The binder, an antibody Fv, covered a patch of short helices and loops on the delta subunit of a bacterial 2-oxoglutarate oxidoreductase. This surface mixed aromatic and aliphatic side chains with aspartates, an arginine and exposed backbone. All structures here were modelled, so every effect on binding should be read as a prediction.

Target: MAFGKIKEITGVVTINKSWCKGCGFCVNYCPTDALAMSSEYNAKGYHPPFVKSPDDCRNCDFCQTICPEFAIYVTRKAEQEENENA

Starting Fv: VH: DVQLVESGGGLVQPGGSLRLSCTVSGITVSDFRMTWVRQAPGKGLEYIGYISINGFTDYADSVKGRFTISKDTSKNTVYLQMNSLRAEDTAVYYCARDDKYTIGPDLWGQGTLVTVSS VL: DIQMTQSPSTLSASVGDRVTITCQSSQNISNNNILSWYQQKPGKAPKLLIYWADNLQSGVPSRFSGSGSGTEFTLTISSLQPDDFATYYCAGRYPFEGVTFGQGTKLEIK

Predicted complex (target, then binder):
Amino acid sequence: MAFGKIKEITGVVTINKSWCKGCGFCVNYCPTDALAMSSEYNAKGYHPPFVKSPDDCRNCDFCQTICPEFAIYVTRKAEQEENENA
Amino acid sequence: DVQLVESGGGLVQPGGSLRLSCTVSGITVSDFRMTWVRQAPGKGLEYIGYISINGFTDYADSVKGRFTISKDTSKNTVYLQMNSLRAEDTAVYYCARDDKYTIGPDLWGQGTLVTVSS
Amino acid sequence: DIQMTQSPSTLSASVGDRVTITCQSSQNISNNNILSWYQQKPGKAPKLLIYWADNLQSGVPSRFSGSGSGTEFTLTISSLQPDDFATYYCAGRYPFEGVTFGQGTKLEIK
């Protein structure tokens, strides 16, 4: 079994759209601009964010820390198999 | 290859206004978050504010309400409009590119000196 | 207000010495590790050395290293060279405050 190495660590953003009240703080303060506001409405009538550029997420935790509704969080992307070259 | 050049510094009286420019070559300014940092003579670095890729701006409390960051994509240029200048604003002003991998300034201009004095 | 405190403020050392500069944050920085180190020589712009606490920027000599997490971080120069006499700044990222710089550490020749 080949043993892969971590080449790059990125985050996976999870959004609970039903909790979001559309303030846009997570989008505005994202240092890589990985998020955007969607045109859809949640059940409360707000526009939640979505992840427009998942590969740009650097797992910095800005979005989950700044969200007043706790509607967004980031988890470390699972390790991916990497080519092992010697 | 990539170059940031600040200009527009000079002597200005207290209460006056001045606009600094950061002209960028080798990259498209709209692809990056751009940051202003200043340094008073003999002092440390002070973060001023930034403009995001999408045009959102935010500022340090010391300059909020007096300074405005903007950009002109057709000229590949970022601006710092400074109003109601005070002696405490005397500094070298740097513009810098924020990088998405380092999450912070990784490339800086040479700076331009602003002197606020009677 | 978030404070970023470096120590020492001034450090005298000789070529070949191992040098350690510390940076202490009044609050945890983002992800406990979004902290950078910059080198600045007189009349020049700062130069990025270390990002994410311990990642060496491209083109920076391997004698520079960083460590730390949360509120306490260090920059180490393993064998000081003449080109390393400069002022060093840490810079931390915070969710609500953007970037905060330390006050600087001036590294002088002994």

Heavy- and light-chain residues carry the prefixes H: and L:, target residues carry none, and numbering is sequential along each chain. Each mutant was compared with the parent sequence, the best design up to that point.

## A tyrosine in CDR-L3

L:Tyr94→Pro replaced a ring that only grazed Phe62. The modelled interaction was essentially unchanged, and the parent sequence was kept. Proline made equally little contact, suggesting that this side chain contributed little.

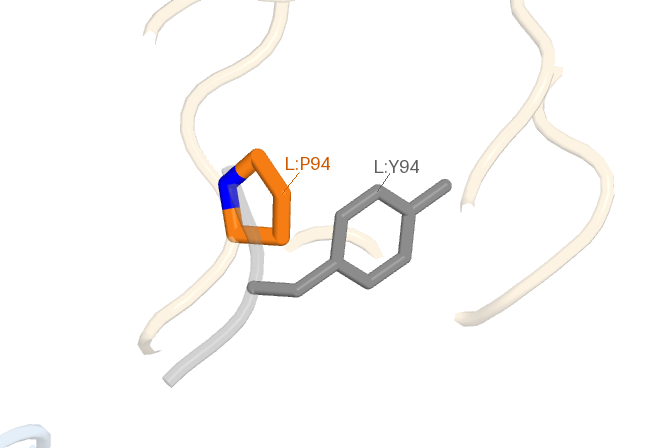
L:Tyr94→Pro, with the old side chain gray and the new one orange; target residues, blue in these close-ups, are too distant to appear here. In every panel, a dashed line is a polar contact in that particular model; some don't hold up in repeat predictions, and the text doesn't count them.

## Beside Asp33

H:Ile53→Asn altered a CDR-H2 residue that lay against Asp33 and shared a backbone hydrogen bond with it. The modelled interaction became stronger, and the replacement was carried forward. Asparagine kept both contacts, while H:Arg33 gained a hydrogen bond to the Asn28 backbone and H:Ile103 reached Thr32. An amide probably suited the neighbouring carboxylate better than a hydrocarbon did.

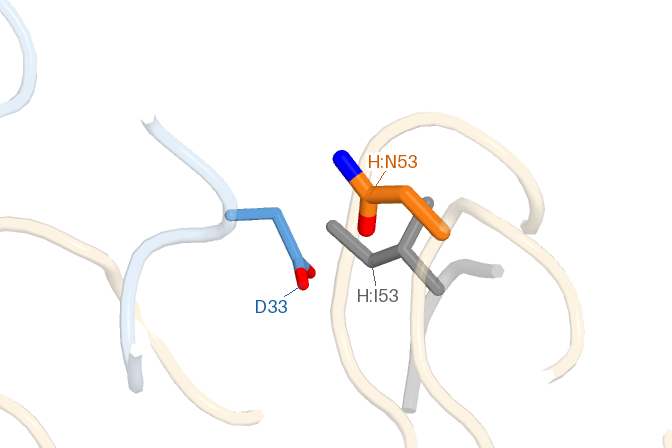
H:Ile53→Asn beside Asp33.

## Near Asn28 and Tyr29

H:Tyr50→Arg changed a residue that brushed Asn28 and Tyr29. This weakened the modelled interaction. Arginine scarcely reached Tyr29, H:Arg33 lost its bond to Asn28, and L:Pro95 left Phe62. The tyrosine may have served mainly to support its neighbours.

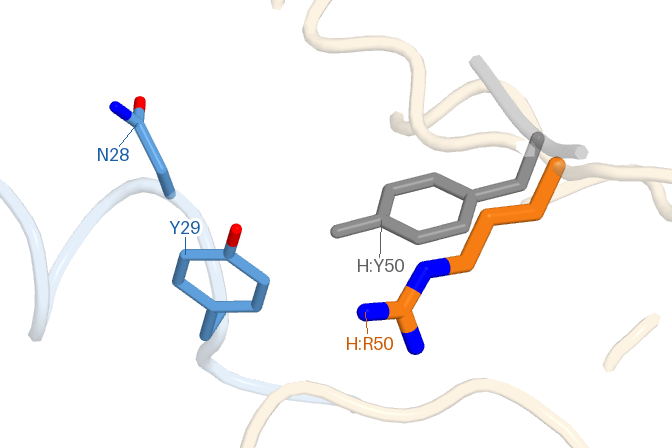
H:Tyr50→Arg with Asn28 and Tyr29.

## Around Tyr29 and Phe62

H:Asp58→Asn, L:Arg93→Leu and L:Pro95→Ile were made together. The aspartate had rested on Tyr29, the arginine on Phe62, and the proline on Phe62 and Thr65.

A stronger modelled interaction resulted, and all three entered the parent sequence. L:Leu93 stayed on Phe62, L:Ile95 added Tyr29 to the proline's contacts, and H:Asn58 largely withdrew. Aliphatic packing against the two rings plausibly outweighed losses elsewhere, including the links from H:Arg33 to Asn28 and Asp33, although no replacement could be credited alone.

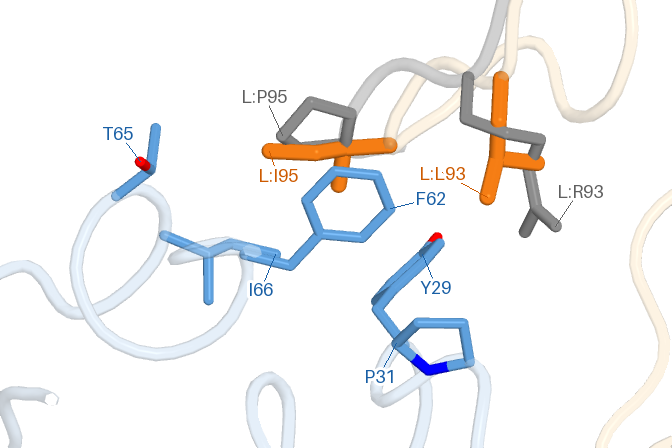
L:Pro95→Ile and L:Arg93→Leu among Tyr29, Pro31, Phe62, Thr65 and Ile66.

## Heavy-chain positions 33 and 53

H:Arg33→Leu accompanied H:Asn53→Asp. The arginine, in CDR-H1, had hydrogen-bonded to the Cys30 backbone and covered Pro31, while the asparagine had engaged Asp33. The modelled interaction was far weaker, and no reliable binding arrangement emerged. Leucine's side chain cannot donate a hydrogen bond, and the new carboxylate may have repelled Asp33; either could have contributed.

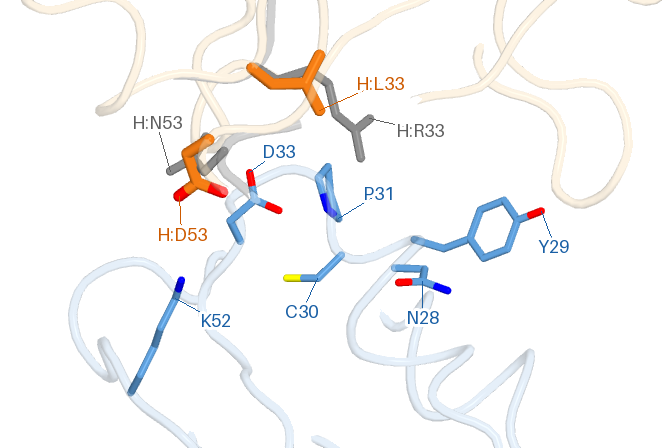
H:Arg33→Leu and H:Asn53→Asp overlaid on the earlier pose, near Cys30, Pro31 and Asp33.

## Two serines

H:Arg33→Ser and L:Leu93→Ser shortened the arginine on Cys30 and Pro31 and the leucine on Phe62. Together they greatly weakened the modelled interaction, again leaving the complex without a credible placement. Serine was presumably too small to supply either the arginine's reach or the leucine's nonpolar surface.

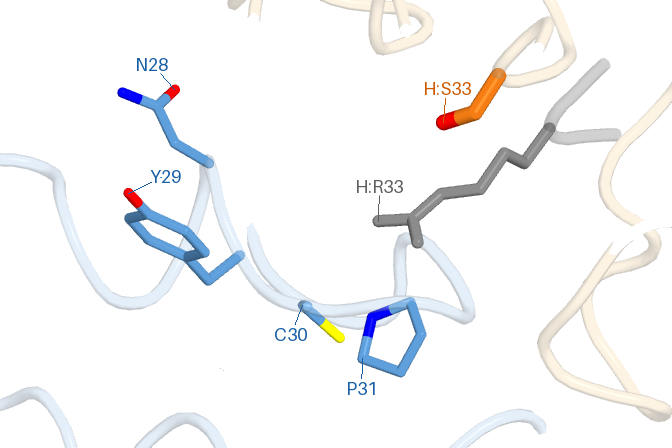
H:Arg33→Ser near Asn28, Tyr29, Cys30 and Pro31.

## Positive charge in CDR-H2

This mutant combined H:Asn53→Lys, H:Asn54→Arg and H:Asn58→Ala. The first asparagine had contacted Asp33, the second had skimmed Val27, Asp33 and Lys52, and the third had grazed Tyr29.

The modelled interaction stayed about level, so none was retained. H:Lys53 added a hydrogen bond to the Thr32 backbone and a salt bridge to Asp56. H:Arg54 paired with Asp33 and met Val27, while H:Ala58 made no lasting contact and H:Lys100 lost its packing on Asp56. Exposed salt bridges often barely repay the cost of displacing water, which may explain the lack of gain.

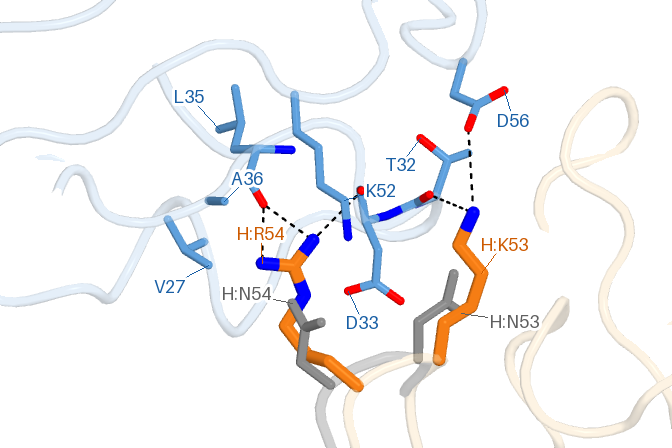
H:Asn54→Arg and H:Asn53→Lys with Val27, Thr32, Asp33 and Asp56.

## A leucine and a glycine

H:Phe56→Leu replaced a ring lying across Asn28 and Tyr29, and L:Asn32→Gly removed a CDR-L1 side chain resting on Cys60. The mutant had a weaker modelled interaction. Leucine reached only Asn28 and glycine held no stable contact, so lost packing at either site was a likely cause.

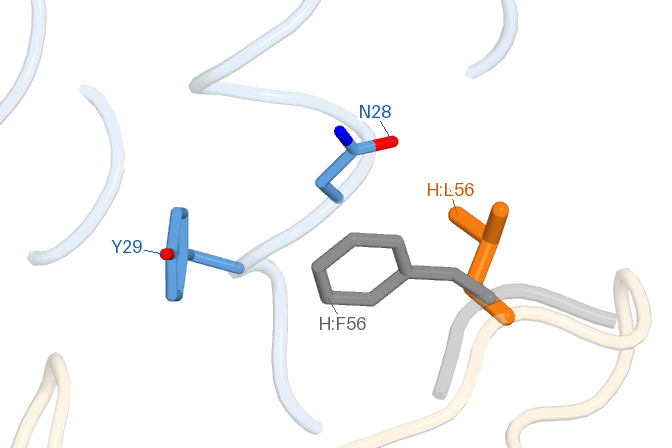
H:Phe56→Leu beside Asn28 and Tyr29.

## Changes in three loops

H:Ser52→Tyr, L:Trp52→Met and L:Phe96→Gly came together. The serine had scarcely met Asp33, the tryptophan had covered Arg58 and Cys60, and the phenylalanine had lain on Tyr29 and Ile66.

The modelled interaction weakened sharply, and the Fv shifted on the target. H:Tyr52 pressed against Tyr29 and Cys30, L:Met52 touched Ile9, and L:Gly96 barely reached Tyr29. Added bulk in CDR-H2 and a missing ring in CDR-L3 could each have disturbed the fit.

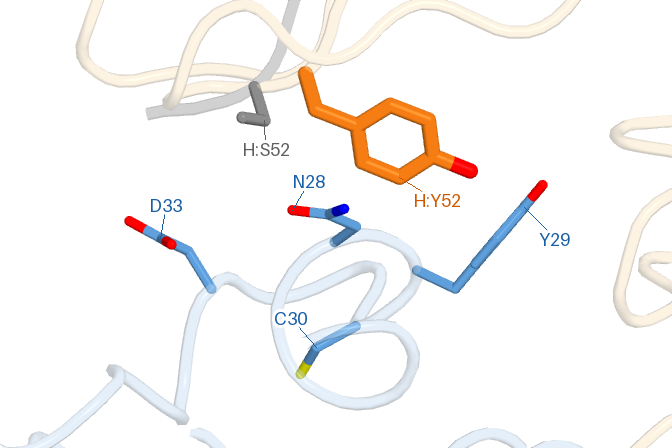
H:Ser52→Tyr with Asn28, Tyr29, Cys30 and Asp33.

## Facing Asp33 and Arg58

H:Asn53→Gln lengthened the amide at Asp33, and H:Tyr101→His shrank a CDR-H3 ring touching Glu8 and Arg58. No appreciable change in the modelled interaction followed, and the parent sequence stood. Glutamine still lay against Asp33 without the backbone hydrogen bond, and histidine only brushed Glu8 and Arg58. The lost contacts appeared dispensable.

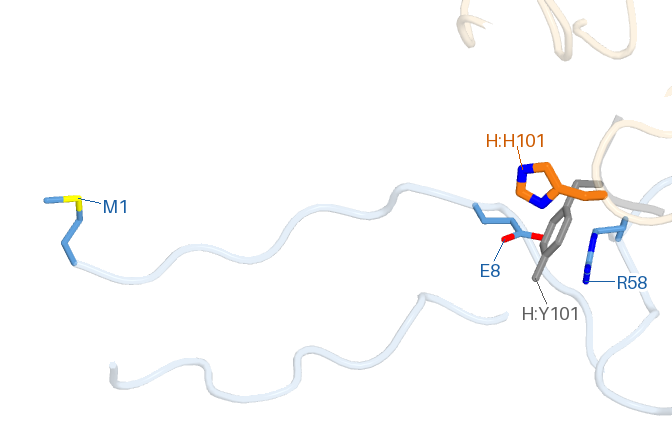
H:Tyr101→His near Glu8 and Arg58.

## Position 52 of both chains

H:Ser52→Asn was paired with L:Trp52→Asp, changing the serine at the edge of Asp33 and the tryptophan over Arg58 and Cys60. The pair strengthened the modelled interaction and joined the parent sequence.

H:Asn52 hydrogen-bonded to the Asn28 backbone, and L:Leu93 gained Pro31. L:Asp52 had no persistent target contact, and H:Tyr101 left Glu8. The amide may have been long enough to reach the backbone without crowding it, but the two replacements were not separated.

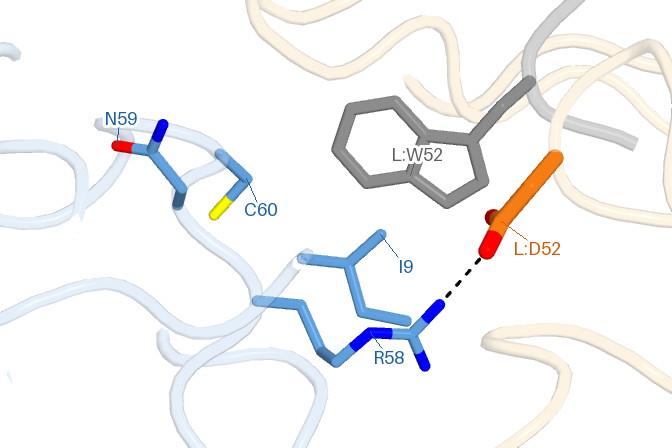
L:Trp52→Asp with Ile9, Arg58, Asn59 and Cys60.

## Nonpolar replacements in CDR-H2 and CDR-L1

H:Phe56→Val, L:Asn31→Phe and L:Ile34→Leu formed the next mutant. The phenylalanine had spanned Asn28 and Tyr29, and the isoleucine had grazed Cys60. The asparagine had bonded to the Asn59 backbone and lain against Cys60 and Asp61.

Here the modelled interaction was much weaker. H:Val56 missed Tyr29, L:Leu34 lost contact, and L:Phe31 settled on Pro31, Cys60 and Phe62 without the hydrogen bond. H:Asn52 also lost its bond to Asn28. The new aromatic packing apparently could not offset these losses.

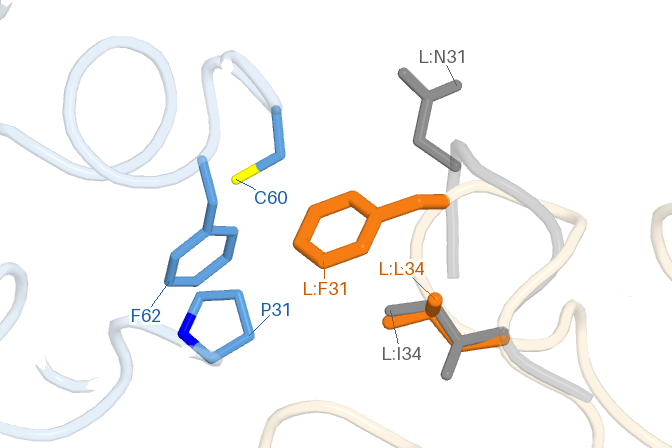
L:Asn31→Phe and L:Ile34→Leu near Pro31, Cys60 and Phe62, with the old binder overlaid on the new pose.

## Resizing three side chains

H:Tyr50→Leu, H:Ile103→Val and L:Ile95→Tyr were combined. The tyrosine had skimmed Asn28 and Tyr29. H:Ile103 had covered Pro31, Thr32 and Arg58, and L:Ile95 had fitted among Tyr29, Phe62 and Ile66.

A large loss of strength in the modelled interaction followed. H:Leu50 lost contact and H:Val103 kept only Pro31. L:Tyr95 hydrogen-bonded to Asp61 and touched Phe62, Thr65 and Ile66 but left Tyr29, while L:Leu93 came off Pro31. Poorer nonpolar fit probably outweighed the new hydrogen bonds here and in the heavy chain.

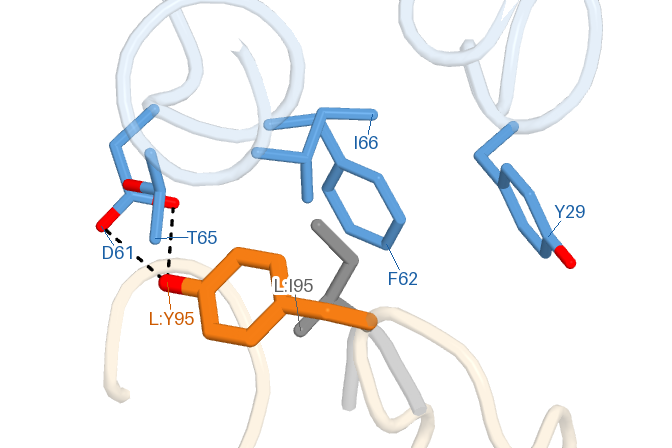
L:Ile95→Tyr among Tyr29, Asp61, Phe62, Thr65 and Ile66.

## An aspartate in CDR-L2

L:Asp52→Leu replaced a residue with no regular target partner. The modelled interaction grew weaker. Leucine found no partner either, so direct contacts did not explain the result. Longer-range attraction between the aspartate and Arg58 was one possibility.

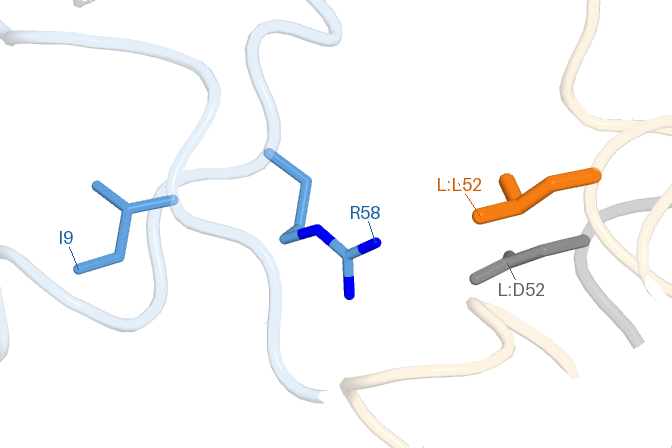
L:Asp52→Leu with Ile9 and Arg58.

## On either side of Pro31

H:Arg33→Phe changed the arginine on Cys30 and Pro31, and L:Leu93→Val shortened the leucine on Pro31 and Phe62. The modelled interaction came out weaker. Phenylalanine lay against Pro31 and Asp33 but could not bond to Cys30, valine reached only Phe62, and H:Asn53 lost its hydrogen bond to Asp33. Both polar anchoring and packing seemed to have suffered.

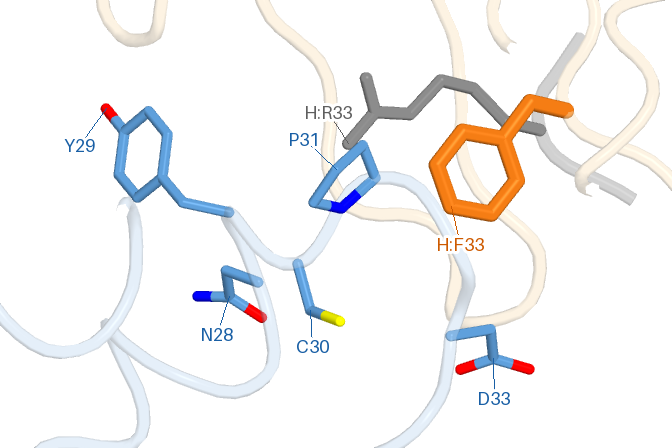
H:Arg33→Phe with Cys30, Pro31 and Asp33.

## What the surface favoured

The best design carried H:Ser52→Asn, H:Ile53→Asn, H:Asp58→Asn, L:Trp52→Asp, L:Arg93→Leu and L:Pro95→Ile. Its modelled interaction was far stronger than that of the starting Fv, though its interface was predicted with only moderate confidence.

Best design: VH: DVQLVESGGGLVQPGGSLRLSCTVSGITVSDFRMTWVRQAPGKGLEYIGYINNNGFTNYADSVKGRFTISKDTSKNTVYLQMNSLRAEDTAVYYCARDDKYTIGPDLWGQGTLVTVSS VL: DIQMTQSPSTLSASVGDRVTITCQSSQNISNNNILSWYQQKPGKAPKLLIYDADNLQSGVPSRFSGSGSGTEFTLTISSLQPDDFATYYCAGLYIFEGVTFGQGTKLEIK

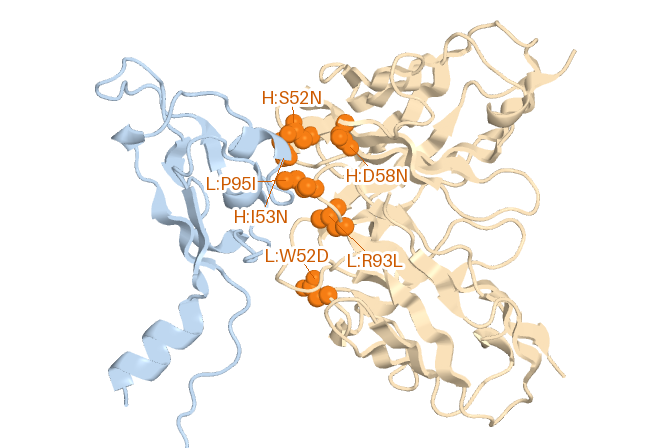
The final complex, with the target pale blue, the binder pale orange and side chains that differ from the start as orange spheres.

The predictions favoured well-fitted nonpolar side chains over Tyr29, Pro31, Phe62 and Ile66: aliphatic L:Leu93, L:Ile95 and H:Ile103, with aromatic H:Phe56 and L:Phe96. Around them, polar side chains met the target backbone, with H:Arg33 at Cys30, H:Asn52 at Asn28, L:Asn31 at Asn59 and L:Asn32 at Arg58. H:Asn53 supplied an amide for Asp33, and H:Lys100 a positive charge for Asp56.

The models argued against arginine at H:50 and leucine in place of L:Asp52, and extra positive charge in CDR-H2 brought no net gain. Every mutant that replaced H:Arg33 or shrank H:Phe56, L:Leu93, L:Phe96 or H:Ile103 was predicted to bind more weakly, though always alongside other replacements. On that evidence, the predictions favoured keeping the nonpolar contacts filled without trading the surrounding backbone hydrogen bonds for more hydrophobic bulk.